The target was an acyl carrier protein from Streptomyces.

Target sequence: MSDTTRSADLRDVMGQVLGVDASELADDFGPNQVATWTSLKHLELVVSLEEVYGVSLTQQDVRAMRSVAAVREILAGHGVTA

Starting nanobody, numbered sequentially along the chain: QVQLVESGGGLVQAGDSLRLSCAASGRTISDYSMAWFRQAPGKEREFVAAISRSLGLAYYADSVRGRFTISKDNAKNTVNLRMNSLKSEDTAIYYCAAVSGKMGFGLVDEDNIDYWGQGTQVTVSS

This is the structural model for those sequences.
């Protein structure tokens, strides 16, 4: 009940940060496929995910953010279904 | 401490555009994530759009994506909602909201909002 609230679409959050259309963000999309996913953008993504979803990402989480699917799993580990 | 006043509502026809504005006083909106919610007759208030404090990134409910645009004007201390291609389903009272903490859009209940405006009516006739 309390954990089933609809979350903001992860692809929209990531697309806004990375400057990529949300429709291009397949689950296996990662830093290897787009030049705009720089170290700075990675940190901006962390800030945005924490702000939007109300989570505190660990250093391990941040290092593991290597694909859309990985980000979705990390958020699920924090109780967020994106 | 923050007062939010919406303006720009009115009666329009389906397909029209409308621009809502939310003027903030008391504190600068750069310290807040800002959002628009709406409440149609007989329905619960629902999220429409938000713009984040940290990076100024915009987020939208699925029902308005591609039609509505949220923006902040820090110099005027306002947040705006440009609404294009309006539909009768968009008829509602539109509320401006401010969040000092984390937004939690998919988890937003009204308890996460620190300040609400009083609302402006938008009516879209078919």
């Amino acid at each position: 009940m309390s954990d089933t609230t609809r979350s903001a679409d992860l692809r929209d959050v990531m697309g806004q940060v990375l400057g990529v259309d949300a429709s291009e963000l397949a689950d296996d999309f990662g830093p290897n496929q787009v030049a705009t996913w720089t170290s700075l953008k990675h940190l901006e993504l962390v800030v945005s995910l924490e702000e939007v979803y109300g989570v505190s990402l660990t250093q391990q989480d941040v290092r593991a953010m290597r694909s859309v699917a990985a980000v979705r799993e990390i958020l699920a580990g924090h109780g967020v279904t994106a | 401490q923050v007062q939010l006043v919406e303006s720009g509502g009115g009666l329009v026809q389906a397909g029209d555009s409308l621009r809502l504005s939310c003027a903030a006083s008391g504190r600068t909106i750069s310290d807040y994530s800002m959002a628009w919610f709406r409440q149609a007759p007989g329905k619960e208030r629902e999220f429409v759009a938000a713009i984040s404090r940290s990076l100024g990134l915009a987020y939208y409910a699925d029902s308005v994506r591609g039609r509505f645009t949220i923006s902040k004007d820090n110099a005027k201390n306002t947040v705006n909602l440009r609404m294009n291609s309006l539909k009768s389903e968009d008829t509602a009272i539109y509320y401006c909201a401010a969040v000092s903490g984390k937004m939690g859009f998919g988890l937003v209940d009204e308890d996460n909002i620190d300040y609400w405006g009083q609302g402006t009516q938008v009516t879209v006739s078919s």

All structures and changes in binding described here were computational predictions, and none was checked by experiment.

Round 1 introduced L57Y, Y59K, G104Y and L107A, and the variant scored below the starting design. In the starting nanobody, CDR2 residue Leu57 lay against target Gln16, and Tyr59 covered target Val13 and Val52. In CDR3, Gly104 shared a backbone hydrogen bond with Val52. The variant could not be placed reliably, possibly because lysine suited the two valines poorly.

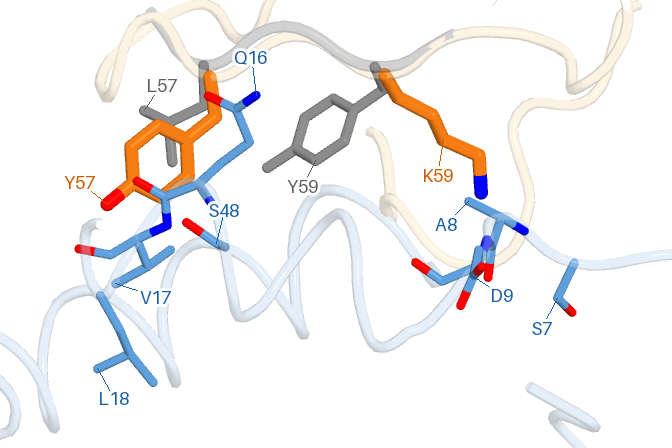
L57Y and Y59K overlaid on the earlier pose near target Ala8, Gln16 and Val17, with old side chains gray, new ones orange and target residues blue. Each close-up shows one of several predicted models, with close polar atoms joined by dashes; only those that persist from model to model count as bonds in the text.

Round 2, with Y59D, K102F, M103H and G106L, scored below the starting design. Binder Lys102 had hydrogen-bonded to target Ser56 and the Val55 backbone, while Met103 had rested on target Val52. No dependable pose emerged. Phenylalanine could not supply lysine's side-chain hydrogen bonds, and aspartate was probably a poor cover for valines.

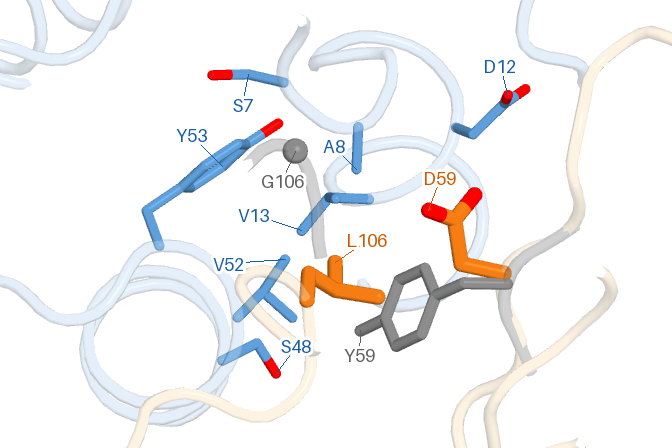
G106L and Y59D overlaid on the earlier pose near target Ala8, Val13 and Val52.

The CDR2 mutations S52G, S54T, L57G and A58R gave a score below the starting design in round 3. Binder Ser54 had hydrogen-bonded to target Glu51, and glycine at 57 removed the side chain that had met target Gln16. The new contacts were uncertain, so the cause was unresolved.

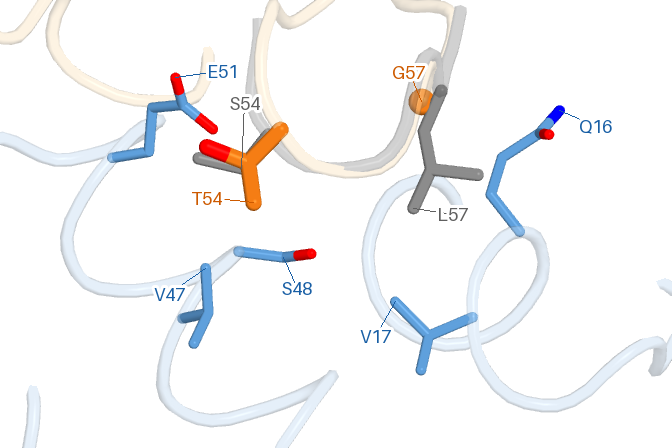
S54T and L57G overlaid on the earlier pose near target Gln16, Ser48 and Glu51.

Round 4 combined S54T, G104L, F105Y and G106A and scored below the starting design. Binder Phe105 and Gly106 had only grazed the target near Arg6. The binding mode became uncertain, perhaps because replacing two glycines restricted the CDR3 backbone that bonded to target Val52.

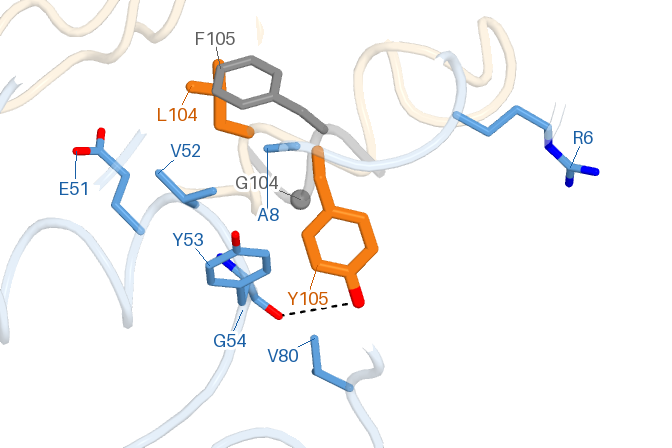
F105Y and G104L near target Arg6, Val52 and Tyr53.

In round 5, S52V, R53E, Y59K and F105Y put the variant below the starting design. Binder Arg53 had formed a salt bridge with target Glu51. Glutamate there would be expected to repel that residue, although no reliable complex was available to show it.

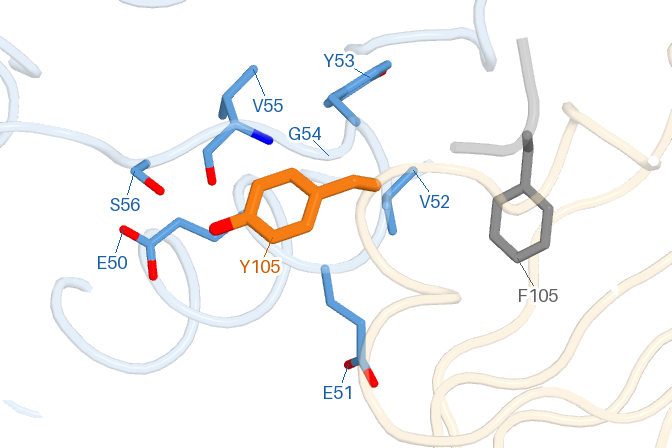
F105Y overlaid on the earlier pose near target Glu51, Val52 and Tyr53.

Round 6 tested L55P, Y59R, G104Y and G106R, which scored below the starting design. Binder Leu55 had leaned on target Glu44, and proline may have distorted CDR2 at that point. The Tyr59 ring and the flexible Gly104 were replaced as well, and the variant found no convincing placement.

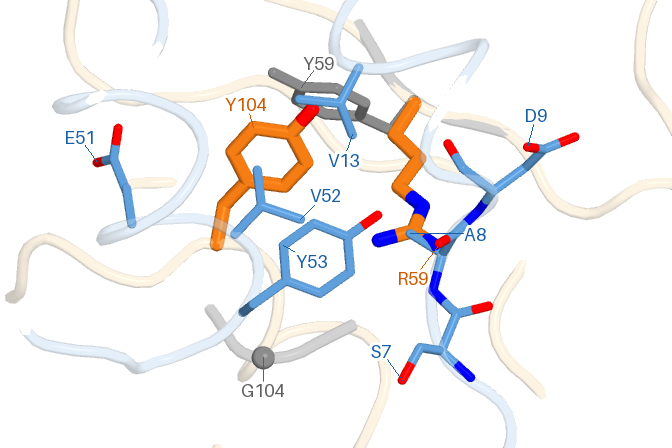
G104Y and Y59R overlaid on the earlier pose near target Ala8, Val13 and Val52.

S52H, R53T, L57Y and G104K, in round 7, scored below the starting design. Threonine at binder position 53 lacked the charge for the salt bridge to target Glu51. That loss may have contributed, but the pose was too uncertain to interpret.

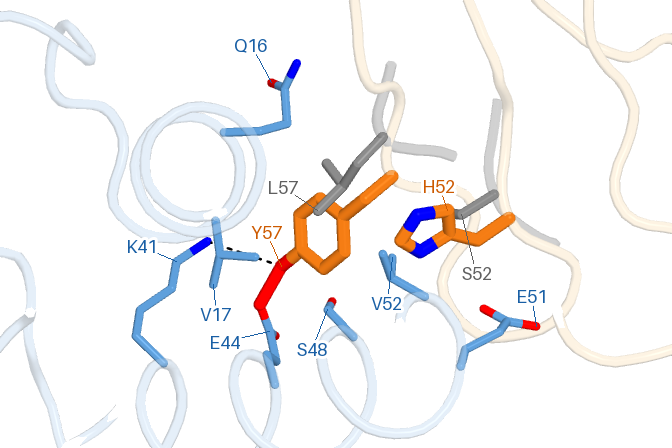
L57Y and S52H near target Gln16, Ser48 and Glu51.

Round 8 introduced S33H, L57I, G106V and L107K and scored far above the starting design, becoming the running best. In a shifted pose, binder Ile57 lay on target Val13, Ser48 and Val52, whereas leucine had met Gln16. Binder Val106 also touched Val52 and made a backbone hydrogen bond with target Arg6, against which framework Phe37 and Phe47 now settled. Binder Lys107 remained peripheral. In CDR1, His33 lost serine's hydrogen bond to target Glu51, while binder Ser52 gained one and the Arg53 salt bridge disappeared. Burying the target valines under branched hydrophobic side chains plausibly helped, but no mutation was tested alone.

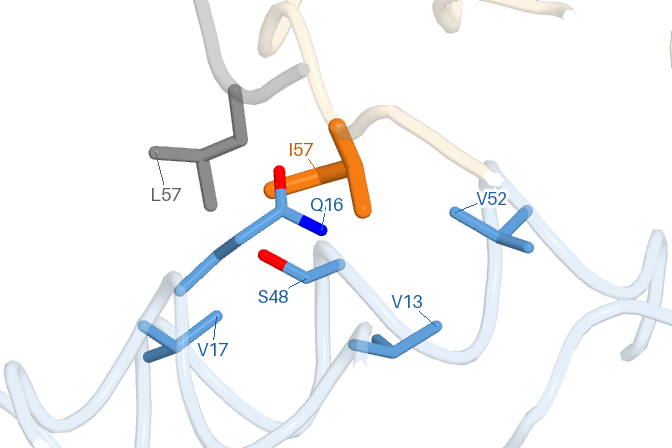
L57I near target Val13, Ser48 and Val52.

Round 9 added S52E, I57L, F105E and E110N to this design and scored far below it. Binder Ser52 had hydrogen-bonded to target Glu51, and the Phe105 backbone to target Arg6. No trustworthy pose was obtained. A glutamate placed beside Glu51 may have been repelled.

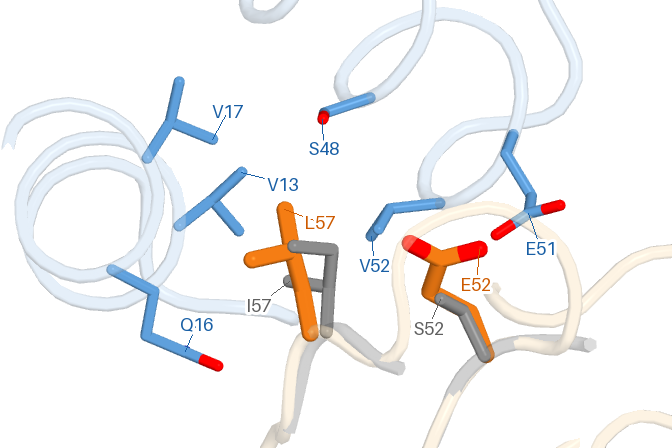
I57L and S52E overlaid on the earlier pose near target Val13, Glu51 and Val52.

With L55F, I57L, V106L and K107N, round 10 scored below the running best. The pose shifted, and binder Phe55 met target Glu44 and Val47 without leucine's backbone bond to Glu51. Binder Leu57 left target Val52 while reaching Gln16 and Val17, and Leu106 spread across target Arg6 to Ala8, Val52 and Tyr53. The Arg53 salt bridge returned, but binder Ser52 and Phe37 lost their contacts. This mixed exchange did not clearly explain the decline.

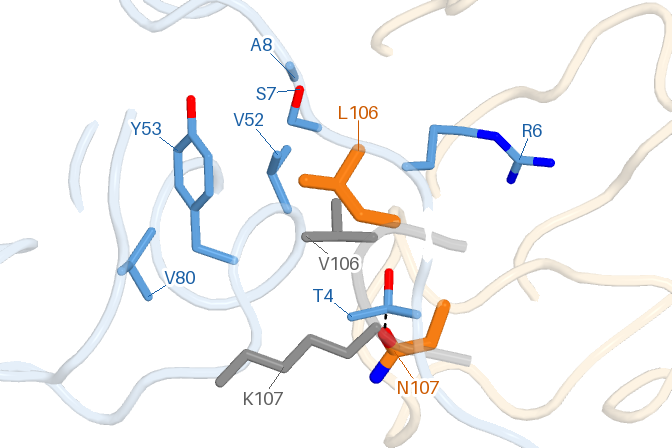
V106L and K107N near target Thr4, Arg6, Val52 and Tyr53.

Round 11 brought R53K, L55F, A58T and F105L, which scored above the running best and were carried forward. As the pose shifted, binder Lys53 formed a salt bridge with target Glu51, which arginine had only brushed. Binder Thr58 kept alanine's backbone bond to target Gln16 and added a side-chain bond. Leu105 traded a backbone bond to target Arg6 for backbone bonds to Glu51 and Val52, and also rested on Val52. Binder Tyr59 now lay on target Arg6, while Ser52 and Phe37 lost contacts. Phe55 met target Glu44 and Val47 just as in round 10, suggesting that the gain depended on the accompanying mutations.

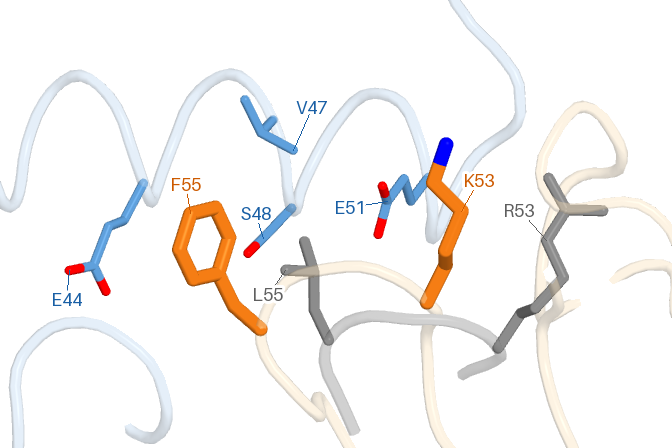
L55F and R53K near target Glu44, Val47 and Glu51.

In round 12, F55A, Y59V, L105Y and D109T scored far below the new running best. Alanine removed the ring lying on target Glu44 and Val47. Valine removed binder Tyr59's hydrogen bonds to the target Arg6 and Ser7 backbone. These losses, or extra bulk at 105 beside target Val52, might explain why the complex could not be modelled reliably.

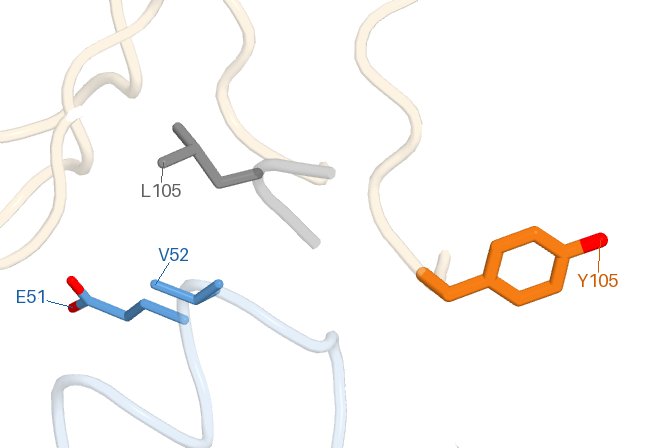
L105Y overlaid on the earlier pose near target Glu51 and Val52.

Round 13 made S52A, F55L, I57W and G104S, and the score fell far below the running best. Binder Trp57 extended isoleucine's footprint to target Val13 and Val17 and hydrogen-bonded to Ser48. Leu55 left target Glu44, while Ala52 and Ser104 gained contacts with target Glu51 and Tyr53, respectively. However, the pose moved, binder Thr58 lost its bonds to target Gln16, and Lys53 no longer lay against Glu51. The large indole may have displaced its CDR2 neighbors.

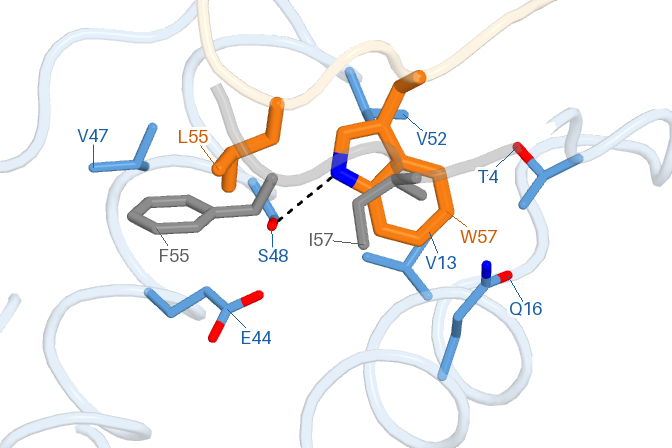
I57W and F55L near target Val13, Gln16, Val47 and Ser48.

S52D, L105W, V106G and V108D left round 14 far below the running best. Binder Leu105 and Val106 had made backbone bonds to target Val52, and Val108 one to Arg6. The variant had no well-defined pose. Tryptophan may have crowded this segment, glycine removed the side chain on target Ala8, and Asp52 probably brought negative charge near target Glu51.

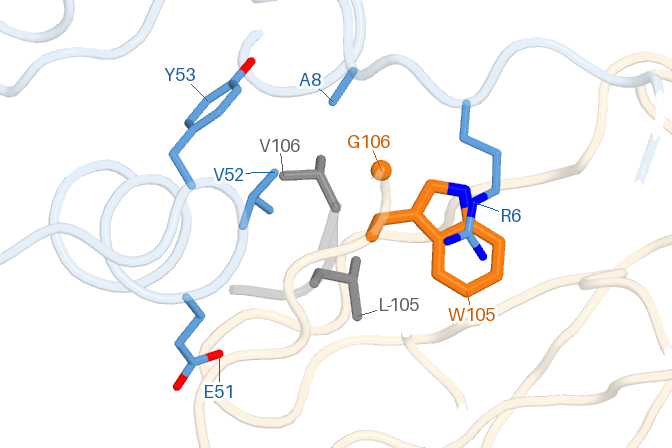
L105W and V106G overlaid on the earlier pose near target Ala8, Glu51 and Val52.

Round 15, comprising S54V, F55Y, G104P and V108P, scored far below the running best. Binder Tyr55 preserved phenylalanine's contacts, but Val54 lost serine's side-chain bond to target Glu51. Neither proline held a steady contact, and the bond from position 108 to target Arg6 vanished. Binder Leu105 also lost its backbone bond to Glu51, which a new bond from Ser52 apparently did not offset. Proline, which is rigid and lacks a backbone NH, probably suited this loop poorly.

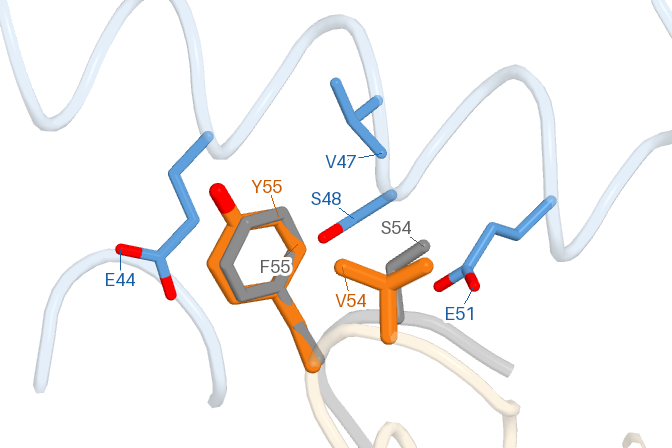
F55Y and S54V near target Glu44, Val47 and Glu51.

In round 16, S54P, F55N, V106S and D109E scored far below the running best. Proline removed binder Ser54's hydroxyl and backbone NH beside target Glu51. Polar side chains replaced the hydrophobic ones on target Val47 and Ala8. Any of these changes could have mattered, and the pose remained undetermined.

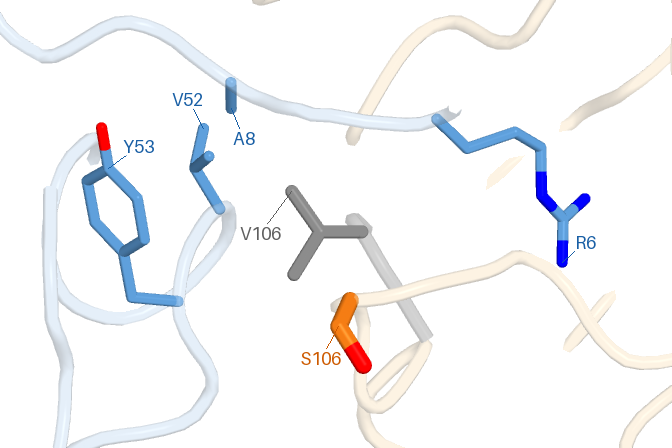
V106S overlaid on the earlier pose near target Arg6, Ala8 and Val52.

The best design overall came from round 11. It carried S33H, R53K, L55F, L57I, A58T, F105L, G106V and L107K, scored far above the starting design and had a confidently predicted interface.

Final sequence: QVQLVESGGGLVQAGDSLRLSCAASGRTISDYHMAWFRQAPGKEREFVAAISKSFGITYYADSVRGRFTISKDNAKNTVNLRMNSLKSEDTAIYYCAAVSGKMGLVKVDEDNIDYWGQGTQVTVSS

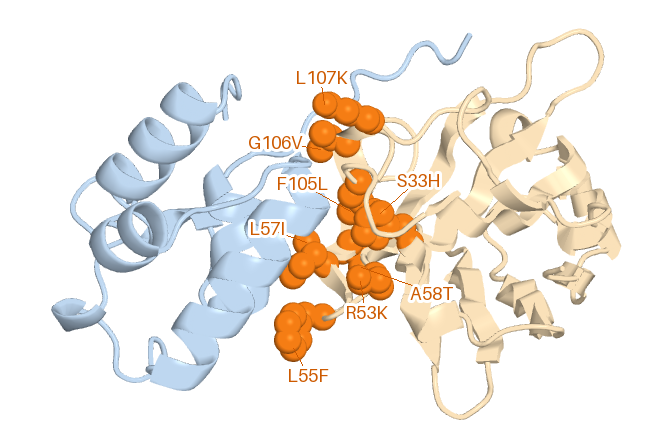
The final complex, with the target pale blue, the binder pale orange and side chains that differ from the start shown as orange spheres.

The predictions favored a binder that surrounded target Glu51 with a positive charge at 53, a small hydroxyl side chain at 54 and His33 alongside. They also favored medium-sized branched hydrophobic residues at binder positions 57, 105 and 106, covering target Val52, Ser48 and Ala8, with the CDR3 backbone free to bond to Glu51, Val52 and Arg6. Around these, binder Phe55 covered target Glu44 and Val47, Thr58 hydrogen-bonded to Gln16, and the aromatic Tyr59 and Phe47 held the target's N-terminal loop at Arg6.

The predictions disfavored variants with acidic residues near target Glu51, prolines in the contacting loops, tryptophan at binder position 57 or 105, or replacements of binder Ser52, Tyr59 or Gly104. Because every round changed several residues together, these preferences were inferred from combinations and were not established for single mutations.